Client: This site on a Burkholderiales DUF7674 family protein mixes hydrophobic and charged helical side chains with an exposed, acidic strand edge. How does a nanobody satisfy them all?

The target sequence is: MMEEVHTIFLNNLTRIQAIHQAKVAAVQYWGDDIPLTVLFAELGRAIVSEFEKFSHEERAYVFDVVEQGMNSSDAVLSTAVATGLLEAISAKISKDPNLDRKLDSQLGTVSKKYLNDWSNWHTSK

The starting nanobody is: QVQLVESGGGLAKPGGSLRLSCVATGTISSDSYMGWYRQAPGKDRELVAEIFDEDLINYADSVKGRFTISRDDAKNAVYLQMSDLKSEDTAVYYCNIQKIRISGDDWRLKNYWGQGTRVTVSS

This is the structural model for those sequences.
């Protein structure tokens, strides 16, 4: 049976224990039927909260998986990563310049472009 | 529609062993998580163990080294071998299946639960 790209993405992120714990907590809070974008927002917030505890290798792995999701040919997956996970990351780091700088250095090219475009659109008059 | 039936609970003494079984009816794919949660009286339901495949298994810290989860996709079953039981393991144990499914225009993480099987560990 072929795994769906959303399942593969979720499996890869939740190999990191802190992110797996965020999935478990999201199920308890949101109940038995969670939109993927809501779940991914919880995972994004956990990535920020746990970022300083990640090893260098774990940081690289996590953000490589995120970039792979952004590069997916499946528009439903890439949209959920962008609007759920990346926007939650951006919102949470906006109040911490040191963390913002460290996370920005870990973002892949497509992820960084999305957040720059999102930020310009959001703050544009 | 997925229905889950747990069995194997009961009374055990500290240091004893039990094996929980859960059999699913309906269509179950290999792209699902199968697992066990437990709930003691007055407490929140907590993850005990979860398995996607042999390379992706998660245990609660409190049961690592004592409990082993396994799955048998041919039988639509998940098992929890519980060893070195302690009084704090007393709870109702729930079988869980979790998978991503399409709902309308988006993907959702869905959870299915059994009715629970009671485990009591006392001297």
């Amino acid at each position: 049976m072929m795994e769906e790209v959303h399942t593969i993405f979720l499996n890869n992120l939740t190999r990191i224990q802190a992110i797996h714990q965020a999935k478990v907590a999201a199920v308890q809070y949101w109940g038995d039927d969670i939109p993927l974008t809501v779940l991914f927002a919880e995972l994004g917030r956990a990535i920020v909260s746990e970022f300083e505890k990640f090893s260098h290798e774990e940081r690289a792995y996590v953000f490589d998986v995120v970039e792979q999701g952004m590069n997916s040919s499946d528009a439903v997956l890439s949209t959920a990563v962008a609007t759920g996970l990346l926007e939650a990351i951006s919102a949470k780091i906006s109040k911490d310049p040191n963390l913002d700088r460290k996370l920005d250095s870990q973002l892949g090219t497509v992820s960084k472009k999305y957040l720059n475009d999102w930020s310009n659109w959001h703050t544009s008059k | 529609q997925v229905q889950l039936v747990e069995s194997g609970g009961g009374l055990a003494k500290p240091g004893g062993s039990l094996r929980l079984s859960c059999v699913a009816t309906g269509t179950i794919s290999s792209d699902s998580y199968m697992g066990w949660y437990r709930q003691a009286p007055g407490k929140d339901r907590e993850l005990v163990a979860e398995i996607f495949d042999e390379d992706l298994i998660n245990y609660a810290d409190s049961v690592k080294g004592r409990f082993t989860i396994s799955r048998d996709d041919a039988k639509n079953a998940v098992y929890l071998q519980m060893s070195d039981l302690k009084s704090e393991d007393t709870a109702v144990y729930y079988c869980n299946i979790q998978k991503i499914r399409i709902s309308g225009d988006d993907w959702r993480l869905k959870n299915y639960w059994g009715q629970g099987t009671r485990v009591t560990v006392s001297s």

Consultant: Its CDR3 pairs backbone to backbone with target Asp32, Ile34 and Leu36, while CDR1, CDR2 and the framework meet the helices. Every structure and outcome here is computed, not measured. Numbering runs sequentially along each chain, without an antibody scheme.

Client: Tell me if L109I compromises binding.

Consultant: Yes, predicted binding is compromised. In CDR3, Leu109 rests against target Lys23 and Leu39. Isoleucine keeps the backbone bond to target Ile34 but trades Lys23 for Leu36, and binder Glu50 loses its salt bridge to Lys23. Leucine may help position that lysine.

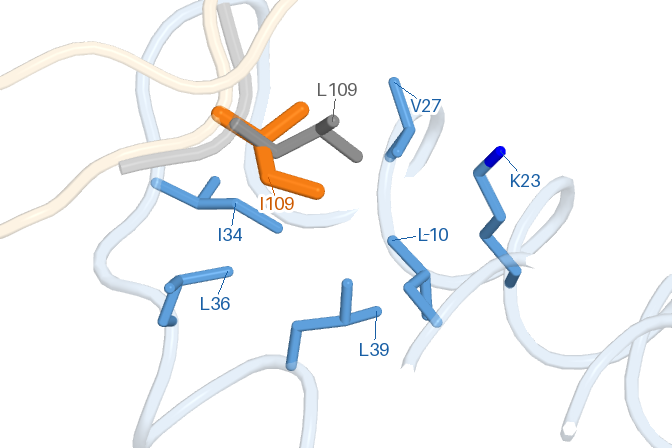
L109I, old side chain gray and new orange, with target Lys23, Leu36 and Leu39 in blue. Each close-up shows one of several predicted models, with close polar atoms joined by dashes; only those that persist from model to model count as bonds in the text.

Client: Does Q98W make this a weaker binder?

Consultant: Yes, it is predicted to be far weaker. Gln98 in CDR3 hydrogen-bonds to target Lys23, whereas tryptophan yields no reliable binding arrangement. Its bulky ring lacks glutamine's acceptor oxygen and probably crowds the site.

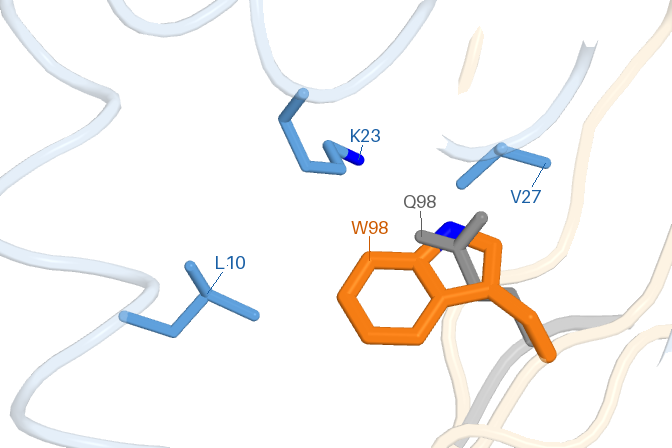
Q98W beside target Leu10, Lys23 and Val27.

Client: Can the L109R variant out-bind the running best?

Consultant: No, it falls far short in the prediction, with no dependable complex. Replacing leucine likely puts positive charge against target Lys23 and hydrophobic Leu39, suiting neither.

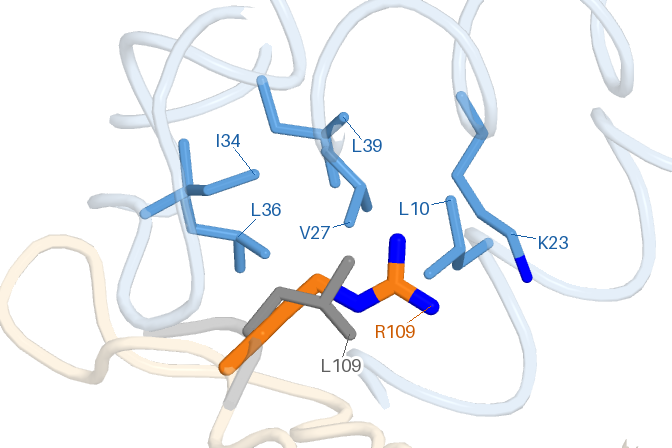
L109R overlaid on the earlier pose, with target Lys23 and Leu39.

Client: True or false: L109K with K110Y would boost affinity.

Consultant: False; expected affinity plunges, and the nanobody's placement becomes uncertain. Position 109 again turns positive near target Lys23, while tyrosine cannot reproduce binder Lys110's salt bridge to target Asp33. Either mutation could be responsible.

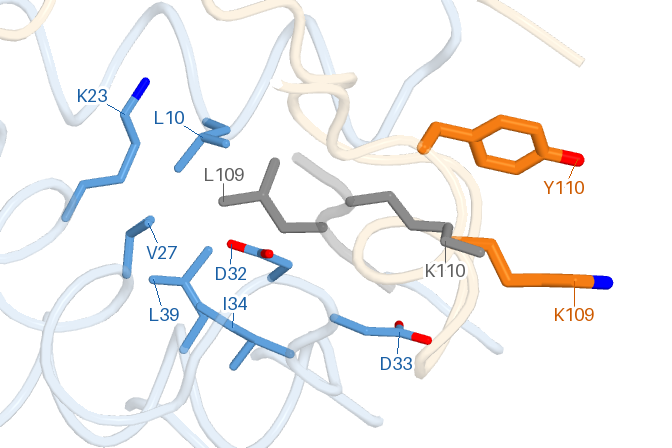
L109K and K110Y on the earlier pose, with target Lys23 and Asp33.

Client: Which direction does binding move with S29D and K110P?

Consultant: Sharply downward in the prediction, leaving no convincing complex. Ser29 in CDR1 only grazes target Met1. Proline removes the charge facing target Asp33 and may distort CDR3's paired backbone, making it the likelier cause, though it isn't isolated.

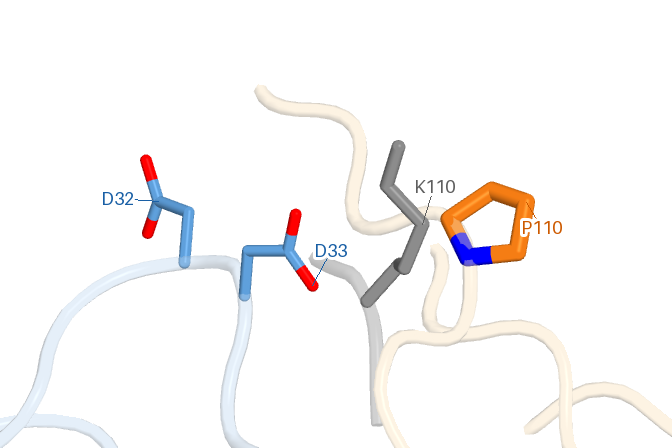
K110P on the earlier pose, near target Asp32 and Asp33.

Client: Tell me if L109T with N111I compromises binding.

Consultant: Yes, modelled binding suffers badly, and no trustworthy pose emerges. Threonine may be too short to reach target Leu39, and isoleucine brings a greasy group where CDR3's Asn111 meets target Asp32. Their effects can't be separated.

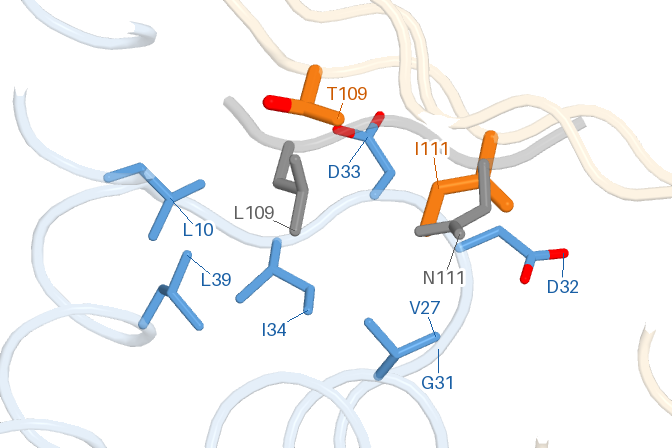
L109T and N111I on the earlier pose, with target Asp32 and Leu39.

Client: Does I100V make it a weaker binder?

Consultant: Yes, weaker, as computed. Ile100 in CDR3 lies against target His6 and Leu36. Valine keeps Leu36 but exchanges His6 for Thr7. New contacts appear elsewhere, yet being one carbon smaller probably leaves this patch underfilled.

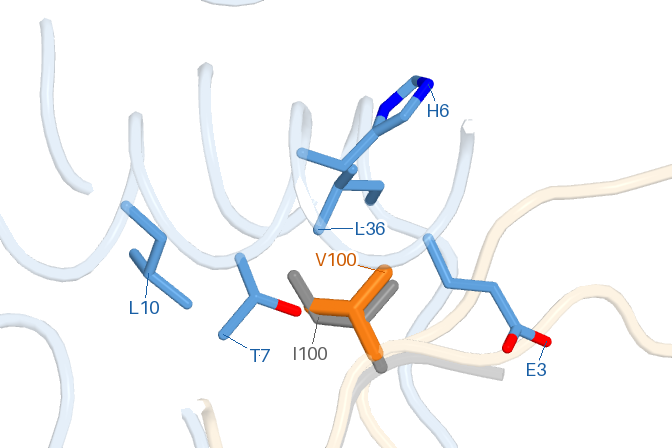
I100V among target His6, Thr7 and Leu36.

Client: Can the I100Q variant out-bind the running best?

Consultant: No, it is predicted to fall far short. Glutamine merely brushes target His6, Thr7 and Leu10. The nanobody shifts, its Phe52 leaving target Glu3 and Asn11, and its Leu109 leaving target Leu39. A polar amide apparently cannot replace this hydrophobic anchor.

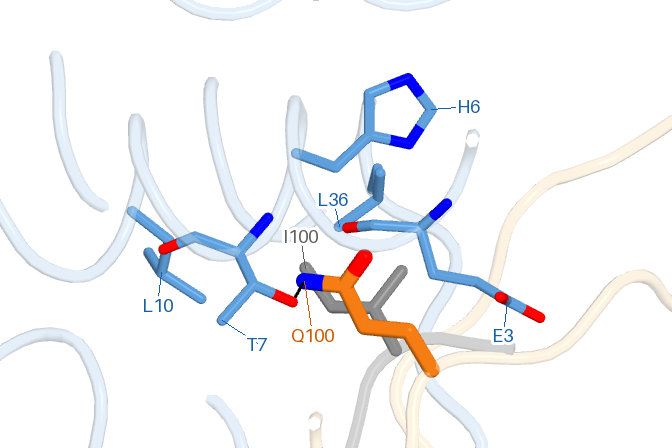
I100Q with target His6, Thr7, Leu10 and Leu36.

Client: True or false: Y33F with I100E would boost affinity.

Consultant: False; computed affinity drops steeply, with no credible docking. Tyr33 in CDR1 gives up the hydroxyl suited to bonding target Asn11, while glutamate brings charge toward target Leu36. Both plausibly hurt.

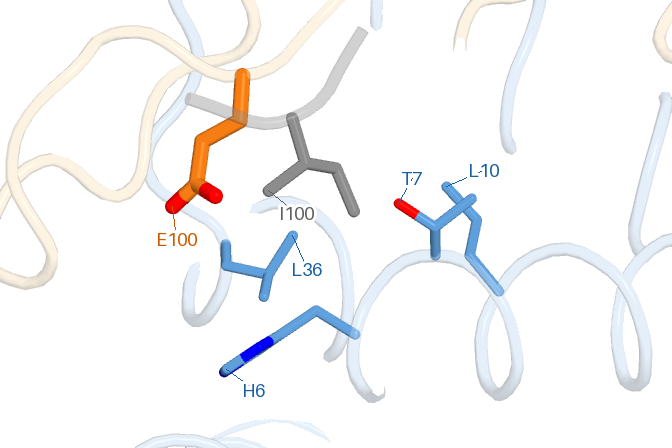
I100E on the earlier pose, near target His6 and Leu36.

Client: Which direction does binding move with F52P?

Consultant: Far downward, by prediction. Phe52 in CDR2 spans target Glu3, Thr7 and Asn11; proline retains only Asn11. Besides covering less helix, it may constrain the binder's backbone unfavorably.

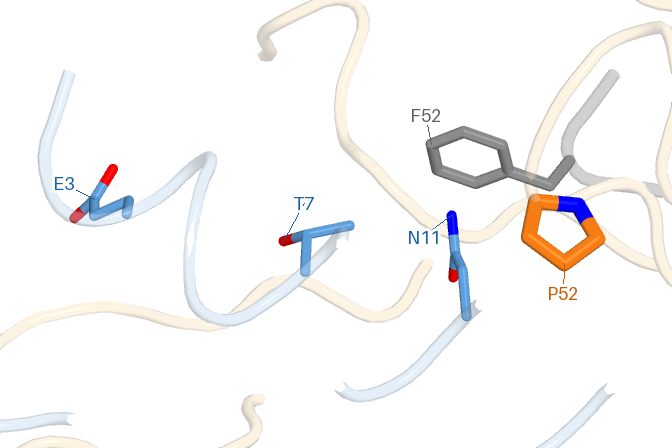
F52P facing target Glu3, Thr7 and Asn11.

Client: Tell me if F52D with L56M compromises binding.

Consultant: No, predicted binding is about level, so the starting design remains the running best. Asp52 hardly reaches target Asn11, and binder position 56 moves from Asn11 to Arg15. Binder Asp53 now hydrogen-bonds to Asn11, while Tyr33 and Ile100 gain target Leu10, though Ile100 loses Leu36. These rearrangements may compensate for the ring, so its loss alone may not explain the proline result.

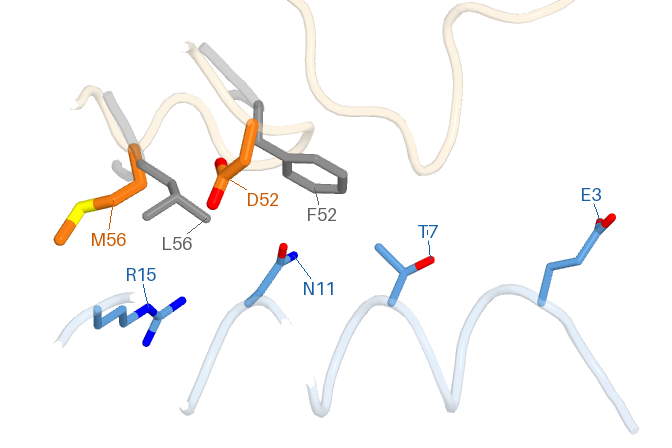
F52D and L56M alongside target Asn11 and Arg15.

Client: Does K110N make it a weaker binder?

Consultant: Yes, far weaker in the model, without a reliable pose. Neutral, shorter asparagine cannot form the salt bridge to target Asp33. This single mutation suggests that losing Lys110 also hurts the tyrosine and proline variants.

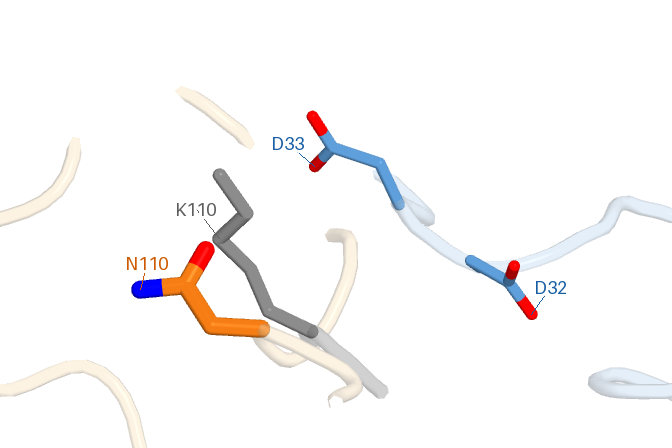
K110N on the earlier pose, beside target Asp32 and Asp33.

Client: Can the variant with Y33V and N111E out-bind the running best?

Consultant: No, its predicted binding falls far short, and its placement is unresolved. Valine cannot make tyrosine's hydrogen bond to target Asn11, and glutamate may repel target Asp32. Neither can be blamed alone.

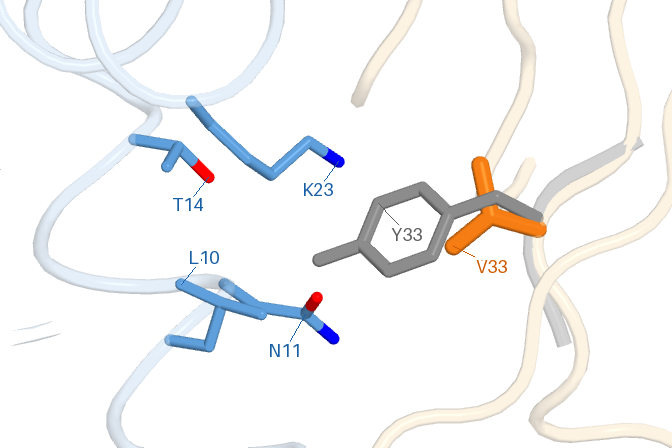
Y33V on the earlier pose, near target Leu10 and Asn11.

Client: True or false: S103R would boost affinity.

Consultant: True, predicted affinity goes up, and this becomes the running best. Neither residue at this CDR3 position touches the target consistently. Binder Asn111 gains contact with target Val27, while binder Arg108 loses a hydrogen bond to target Asp33's backbone. The contacts don't clearly explain the gain.

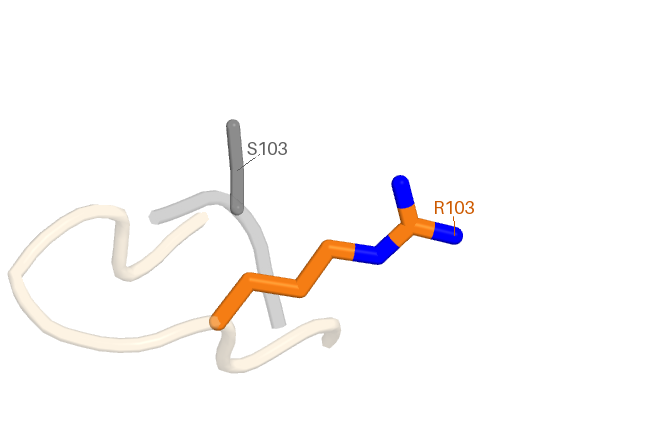
S103R, with no target residue close enough to draw.

Client: Which direction does binding move with W107L?

Consultant: Upward, as modelled, so it joins S103R in the running best. Trp107 in CDR3 lies against target Leu36, Thr37, Val76 and Thr79. Leucine touches His6, Leu36 and Val76 and preserves the backbone bond to Leu36, while binder Arg108 regains its lost bond. The smaller hydrophobe may let the loop seat better.

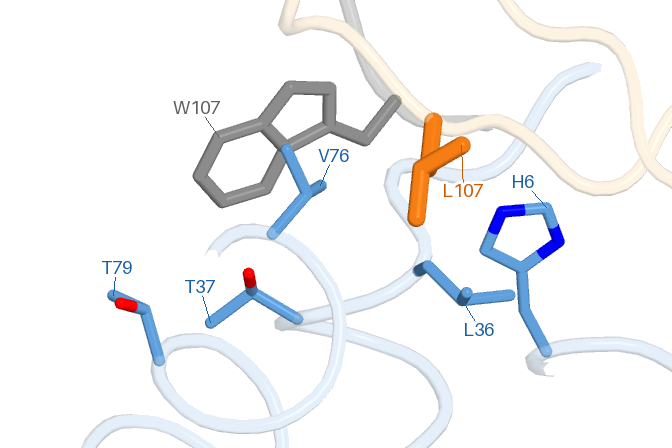
W107L amid target His6, Leu36, Thr37, Val76 and Thr79.

Client: Tell me if Y33F alone compromises binding.

Consultant: Yes, predicted binding is severely compromised relative to the running best. The ring still touches target Asn11, but loses the hydrogen bond to it and moves from Leu10 to Thr7. That points to an important role for tyrosine's hydroxyl, and Tyr33 stays.

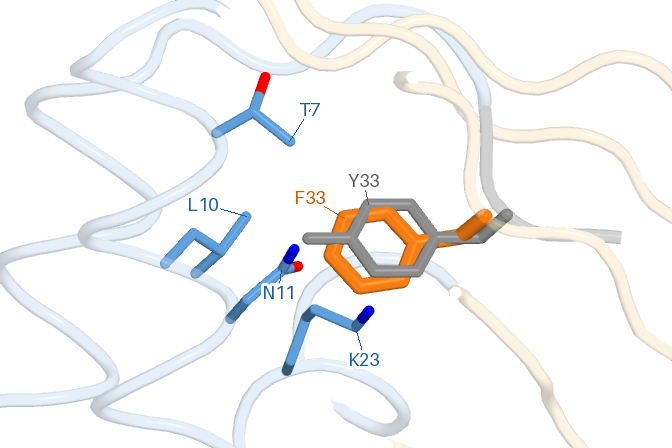
Y33F with target Thr7, Leu10 and Asn11.

Client: Does D105G with N111S make it a weaker binder?

Consultant: No, a stronger one by prediction, and both CDR3 mutations are kept. Gly105 gives up aspartate's contact with target Val76. Ser111 loses target Val27 but keeps the backbone bond to Asp32, and binder Tyr33 gains target Lys23. Removing charge beside a hydrophobic residue may help, as may the smaller serine, but neither is isolated.

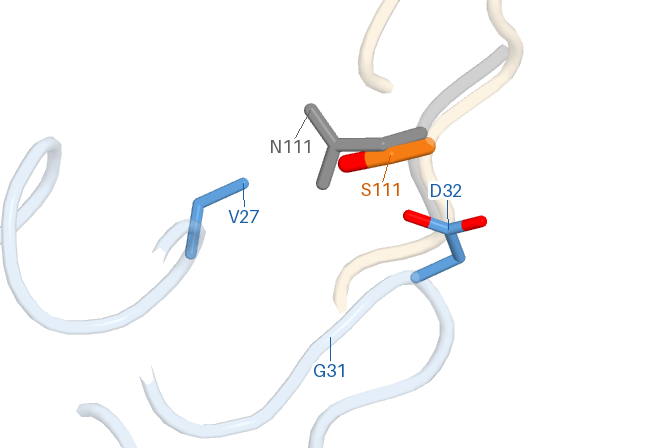
N111S near target Val27, Gly31 and Asp32.

Client: Which design is best overall?

Consultant: The one carrying S103R, D105G, W107L and N111S, predicted to bind far better than the start.

Its sequence is: QVQLVESGGGLAKPGGSLRLSCVATGTISSDSYMGWYRQAPGKDRELVAEIFDEDLINYADSVKGRFTISRDDAKNAVYLQMSDLKSEDTAVYYCNIQKIRIRGGDLRLKSYWGQGTRVTVSS

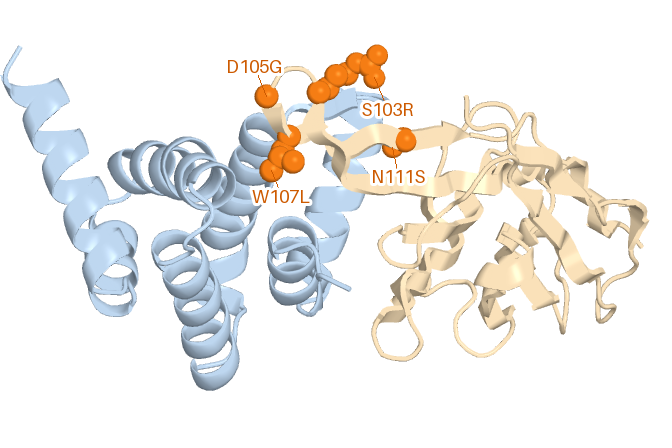
The final complex, target pale blue and binder pale orange, with side chains that differ from the start as orange spheres.

Client: What does this target want from a binder?

Consultant: The predictions favor a CDR3 whose positions 107, 109 and 111 pair with the backbone of target Leu36, Ile34 and Asp32. Hydrophobic shape matters there: leucine over tryptophan at 107, leucine over isoleucine at 109, and isoleucine over valine at 100. Binder Arg108 and Lys110 supply positive charge for target Asp33. Along the helices, binder Tyr33 offers its hydroxyl to target Asn11, while binder Gln98 and Glu50 give target Lys23 polar partners. Arg103 and the Gly105–Ser111 combination are also favored in the binder, for less certain reasons.

They argue against polar or charged residues at 100 and 109, tryptophan at 98, proline at 52, and giving up either Lys110's charge or Tyr33's hydroxyl.